Q: What surface does this nanobody cover on its target, the UPF0303 protein mlr5144 from Mesorhizobium japonicum?

A: It covers a patch of helices and loops, including both ends of the chain, where charged side chains lie among hydrophobic ones. The structures here are modeled, so every effect on binding is a prediction rather than a measurement.

Q: Here are the sequences, numbered sequentially rather than by an antibody scheme.

Target: MAVADDIALIRKQEEVLVFPAFDEAVAFKIGSAIRARAIAENLPIIVDIRLWDRPLFYAAMPGSNASNPDWARRKINVVRRFLRSTYRMVLEQQRPDRAFKIGEGLDVSDYVLAGGGFPVTVKGAGVIGVIAVSGLPEREDHGVVIDALCDHLGIDKRGLVLASEAE

Starting nanobody: ELQLVESGGGLVQAGGSLTVSCAASGRSISRTTMGWSRQAPGKERELVAGILDTGYTNYADTVKGRFTISRDNAKNTLYLQMNSLKPEDTAMYYCAAERYDGGYFEYAYWGQGTQVTVSG

What does Tyr59Leu do in the binder's CDR2?

A: Tyr59 only grazes target Pro96. The mutant is expected to bind about as well as the start, which remains the working design. Leucine brushes target Gln94 and Pro96, suggesting that neither side chain contributes much.

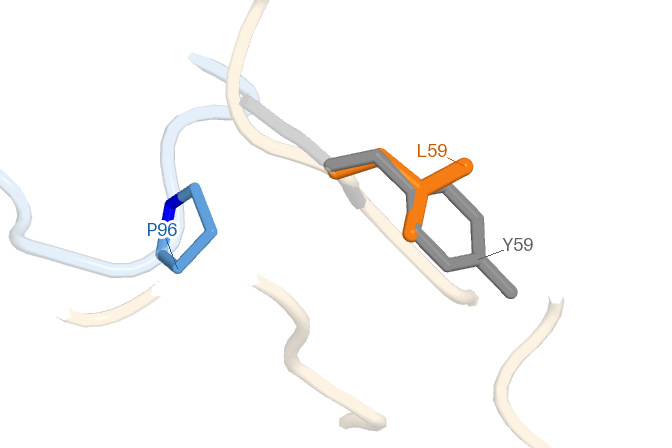
Tyr59Leu beside target Pro96, with the old side chain gray, the new one orange and target residues blue. Throughout, dashed lines are the polar contacts of just the one model drawn; the discussion ignores those that don't recur across predictions.

Q: And Gly55Asn, in the same loop?

A: Gly55 makes no consistent target contact. A weaker binder is expected, so glycine stays. Asparagine just reaches target Glu167, while CDR3 loses contacts with target Trp71, Lys75 and Arg98. The loop may need glycine's backbone freedom.

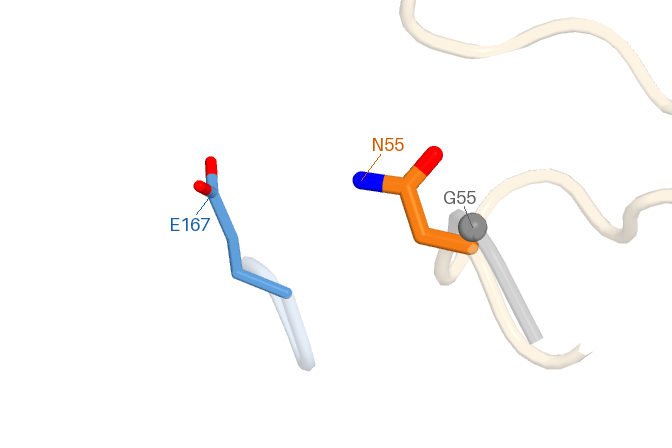
Gly55Asn with target Glu167.

Q: What about its neighbor, with Thr54Phe?

A: Thr54 rests against target Arg139 and Ala166. This mutant is expected to be a stronger binder and becomes the working design. Phenylalanine keeps both contacts and adds target Met1, Ala163 and Glu165, probably burying more surface at the chain ends.

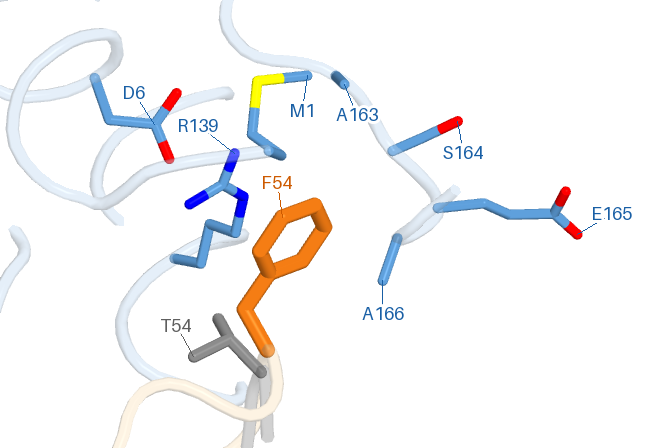
Thr54Phe among target Met1, Arg139, Ala163, Glu165 and Ala166.

Q: How does Gly50Met/Leu52Arg/Phe54Ala compare?

A: In CDR2, Gly50 skims target Pro96, and Leu52 lightly touches target Val90, Leu91, Arg98 and Glu138. Phe54 has the contacts just described. The combination is expected to be a much stronger binder, and all three mutations carry forward.

The nanobody shifts, laying Met50 against target Pro96, Asp97 and Arg98. Arg52 meets target Val90, hydrogen-bonds to the backbone of Arg95 and Asp97, and forms a salt bridge with Glu138. Ala54 touches target Arg139 and shares a backbone hydrogen bond with Ala166. Binder Glu98 also pairs with target Arg98. Longer side chains at 50 and 52 plausibly fill a loose interface, though no single mutation can take the credit here.

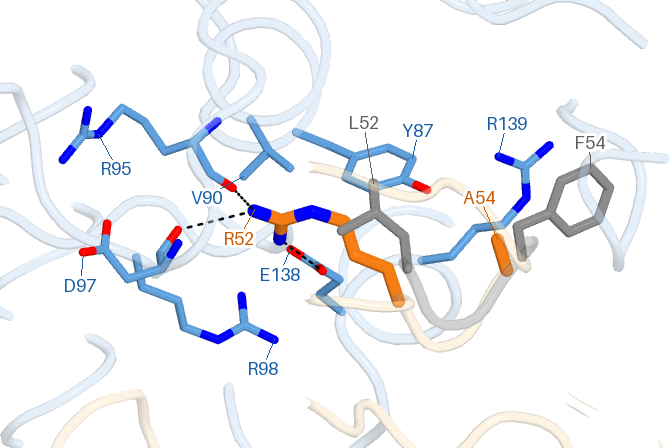
Phe54Ala and Leu52Arg with target Val90, Arg95, Asp97, Glu138 and Arg139.

Q: What happens with Asp53Glu/Tyr100Gly/Tyr104Ile?

A: Asp53 in CDR2 touches target Pro137 and hydrogen-bonds to the backbone of Glu138 and Arg139. In CDR3, Tyr100 leans on target Pro137 and Tyr104 on target Arg98. The mutant is expected to be a weaker binder and is set aside. Glu53 loses the bond to target Glu138, Gly100 makes only glancing contacts, and Ile104 has no steady partner. Any of these could be responsible.

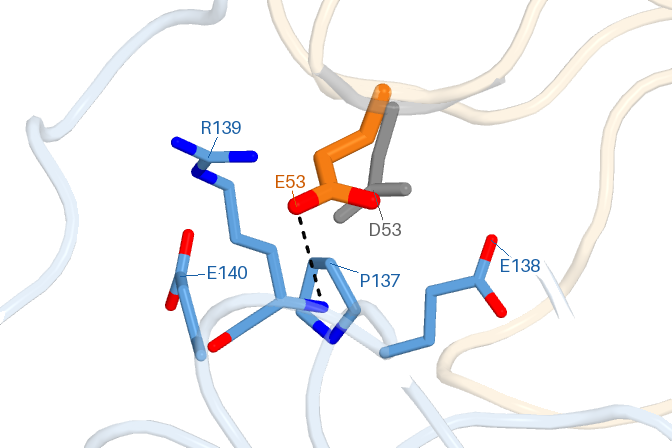
Asp53Glu beside target Pro137, Glu138, Arg139 and Glu140.

Q: And Asp101Ser, in CDR3?

A: Asp101 scarcely reaches target Gly135. Predicted binding is essentially unchanged, so aspartate remains. Serine hydrogen-bonds to target Asp141 and the backbone of Leu136 and Glu138, but binder Tyr56 loses contacts with target Ala2 and Asp6. The gains and losses may cancel.

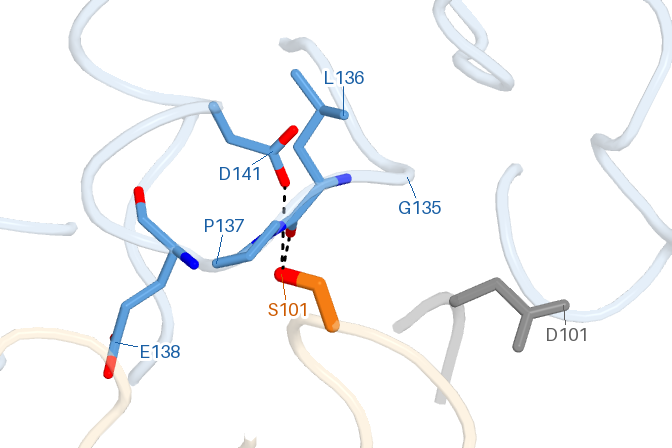
Asp101Ser near target Leu136, Glu138 and Asp141, with the old binder laid onto the new pose.

Q: What does Asn58Ser do in CDR2?

A: Asn58 lies against target Gln94 and Arg95. With serine, the nanobody is expected to be a weaker binder, so asparagine stays. Serine bonds to the backbone of target Arg95 and touches Pro96, yet binder Ala54 and Tyr56 lose contacts. The shorter side chain may seat the loop less well.

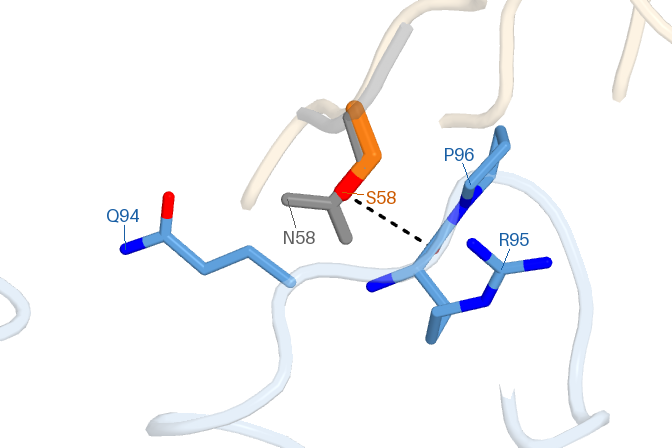
Asn58Ser with target Gln94, Arg95 and Pro96.

Q: How about Arg52Gln?

A: Arg52 links target Glu138 to the backbone of target Arg95 and Asp97. A far weaker binder is expected, and arginine is kept. Glutamine makes only faint contacts, the pose moves, and binder Met50 leaves target Asp97 and Arg98. Since leucine also sits loosely here, the site appears to need arginine's reach, charge and hydrogen-bond donors, despite target Arg98 nearby.

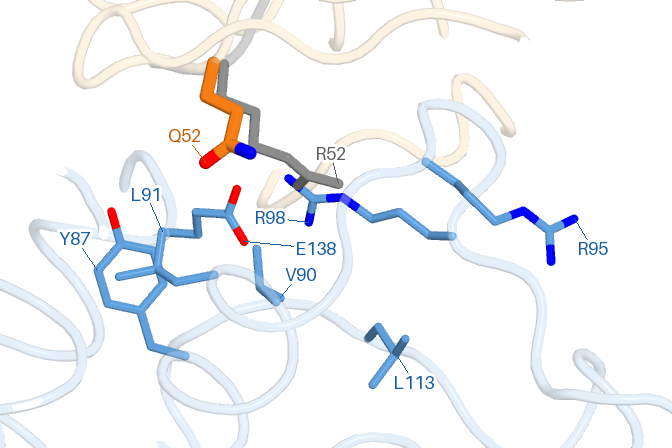
Arg52Gln among target Tyr87, Val90, Arg95, Arg98 and Glu138.

Q: What about Thr33Ser, in CDR1?

A: Thr33 brushes target Arg98 and Glu138. The mutant is expected to bind similarly and is not adopted. Serine hydrogen-bonds to target Arg98 while binder Met50 loses its packing there, possibly an even trade.

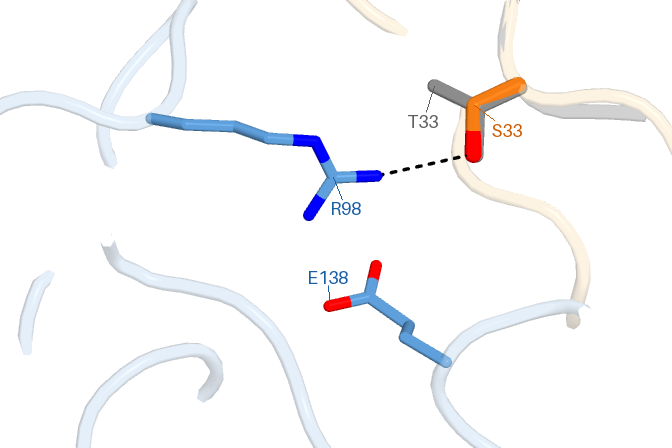
Thr33Ser beside target Arg98 and Glu138.

Q: And Tyr100Ile?

A: Tyr100 rests on target Pro137. Little change in binding is predicted, and the working design stands. The pose shifts and isoleucine merely grazes target Gly135, which suggests that the ring's packing is dispensable.

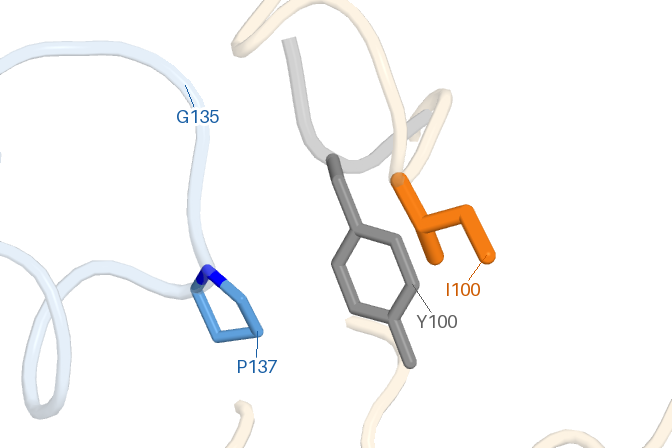
Tyr100Ile with target Gly135 and Pro137.

Q: What comes of Gly103Phe, further along CDR3?

A: Gly103 has only slight contact with target Trp71 and Arg98. This mutant is expected to be neither stronger nor weaker, so glycine remains. The ring settles against target Ser67, Asp70, Trp71 and Arg74. The contacts do not explain why this added packing brings no benefit.

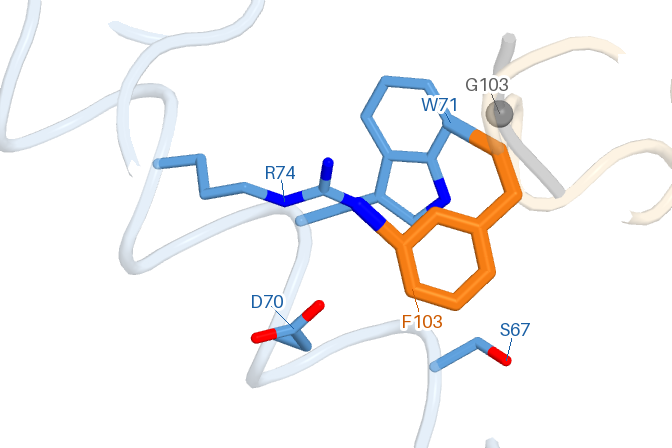
Gly103Phe with target Ser67, Asp70, Trp71 and Arg74.

Q: How does Asp53Tyr fare?

A: Asp53 bonds to the backbone of target Glu138 and Arg139, close to the negative charge of Glu138. The mutant is expected to be a much weaker binder and is dropped. Tyrosine lies against target Pro137, Arg139 and Ala166 and hydrogen-bonds to Glu140, but both backbone bonds disappear, as does binder Arg52's bond to target Arg95. A short carboxylate accepting bonds from backbone amides probably matters more here than extra surface.

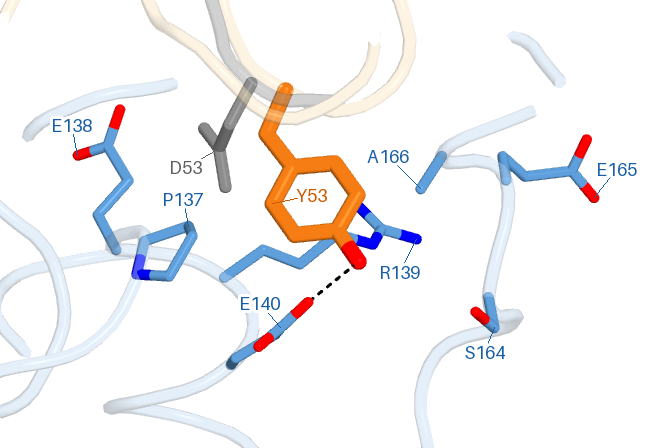
Asp53Tyr among target Pro137, Glu138, Arg139, Glu140 and Ala166.

Q: What about Tyr100Pro?

A: Again the tyrosine starts against target Pro137. A stronger binder is expected, and proline joins the working design. It only skims target Gly135, Leu136 and Pro137, while binder framework residue Leu47 gains contact with target Asp97. That contact also appears with Ile100, so it explains little. Proline may instead steady CDR3 by restricting its backbone, as isoleucine and glycine cannot.

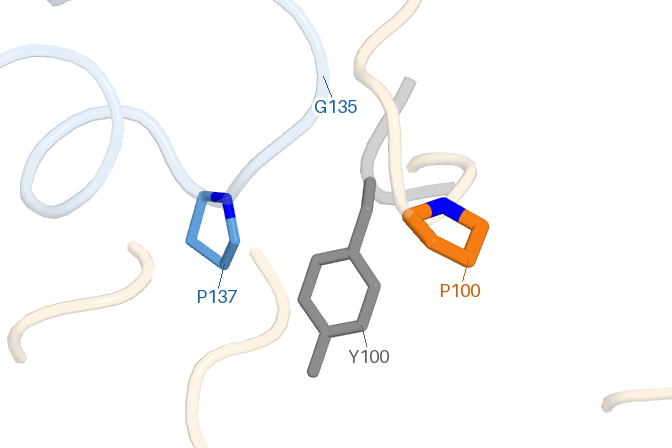
Tyr100Pro with target Gly135 and Pro137.

Q: And Tyr56Trp, back in CDR2?

A: Tyr56 nestles against target Ala2, Val3, Leu91 and Ala166 and hydrogen-bonds to Asp6. The mutant is expected, with some doubt, to be a weaker binder, so tyrosine stays. Tryptophan keeps the hydrogen bond but trades target Ala166 for Met1, and binder Ala54 loses its backbone bond to Ala166. The larger ring may crowd the target's chain ends.

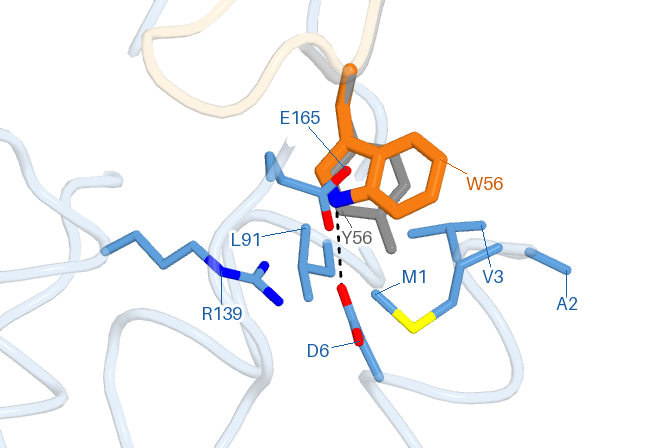
Tyr56Trp among target Met1, Ala2, Val3, Asp6 and Leu91.

Q: What does Gly102Pro do?

A: The backbone of Gly102, in CDR3, hydrogen-bonds to target Trp71. The expectation is a weaker binder, and glycine is retained. Proline contacts target Pro44 and Gly135 and bonds through its backbone to Asn65, while neighboring binder residues form new backbone bonds. Its rigid ring may force a less favorable loop shape.

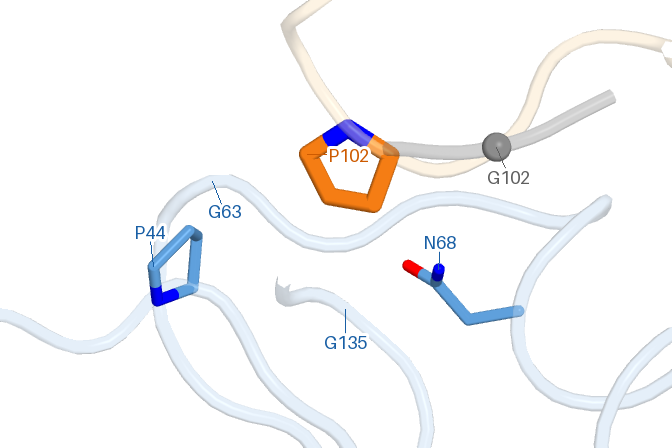
Gly102Pro near target Pro44, Gly63, Asn68 and Gly135, with the old binder laid onto the new pose.

Q: And Tyr56Ile?

A: Tyr56 touches target Ala2, Val3, Leu91 and Ala166 and bonds to Asp6. Predicted binding stays about level, leaving the working design unchanged. Isoleucine packs only against target Val3, while CDR3 gains contacts with target Asn68, Asp70 and Trp71. Either these compensate or tyrosine's contacts matter less than they seem to.

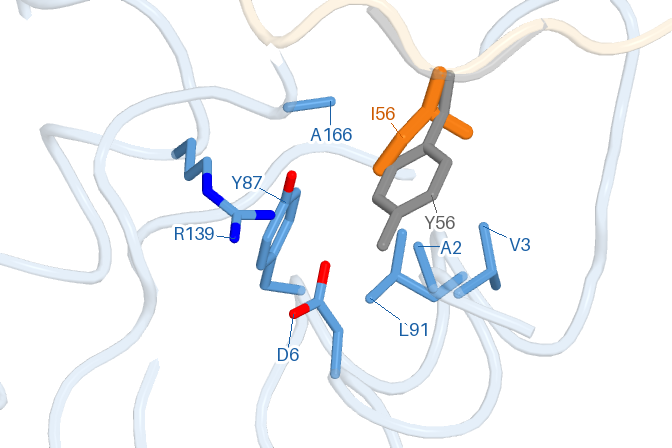
Tyr56Ile among target Ala2, Val3, Asp6, Leu91 and Ala166.

Q: Which design ranks best overall?

A: The one carrying Gly50Met/Leu52Arg/Thr54Ala/Tyr100Pro. It is expected to be a much stronger binder than the start, and its interface is modeled with confidence.

Its sequence: ELQLVESGGGLVQAGGSLTVSCAASGRSISRTTMGWSRQAPGKERELVAMIRDAGYTNYADTVKGRFTISRDNAKNTLYLQMNSLKPEDTAMYYCAAERPDGGYFEYAYWGQGTQVTVSG

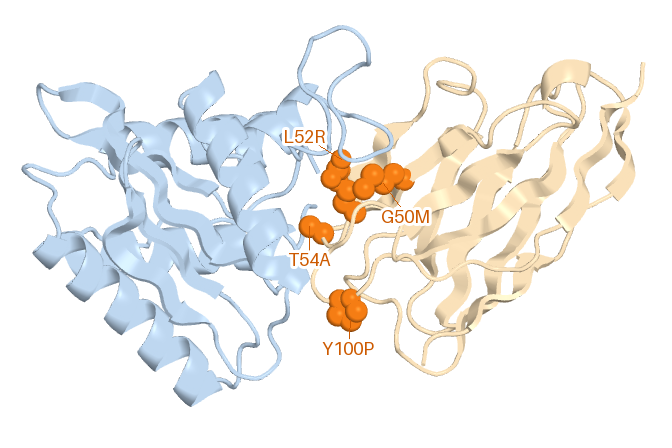
The whole final complex, with the target pale blue, the binder pale orange and side chains that differ from the start as orange spheres.

Q: So what does this target want from a binder?

A: The predictions favor an interface centered on CDR2. Binder position 52 needs arginine's long, positive side chain to reach target Glu138 and the backbone of Arg95 and Asp97. Position 53 needs a short acceptor, aspartate, for the backbone of target Glu138 and Arg139. Asparagine beats serine at binder position 58. Binder Met50 and Ala54 fit the best design, though neither is assessed alone, and phenylalanine beats threonine at 54 in the earlier pose.

Elsewhere in the binder, the predictions favor proline at 100 but glycine at 55 and 102, and they tolerate some change at 33, 56, 59, 101 and 103. They argue against a shorter, neutral residue at 52, a bulky ring at 53, proline at 102 and probably tryptophan at 56. Added contacts alone are a poor guide to predicted strength, especially when they displace hydrogen bonds to the target's backbone.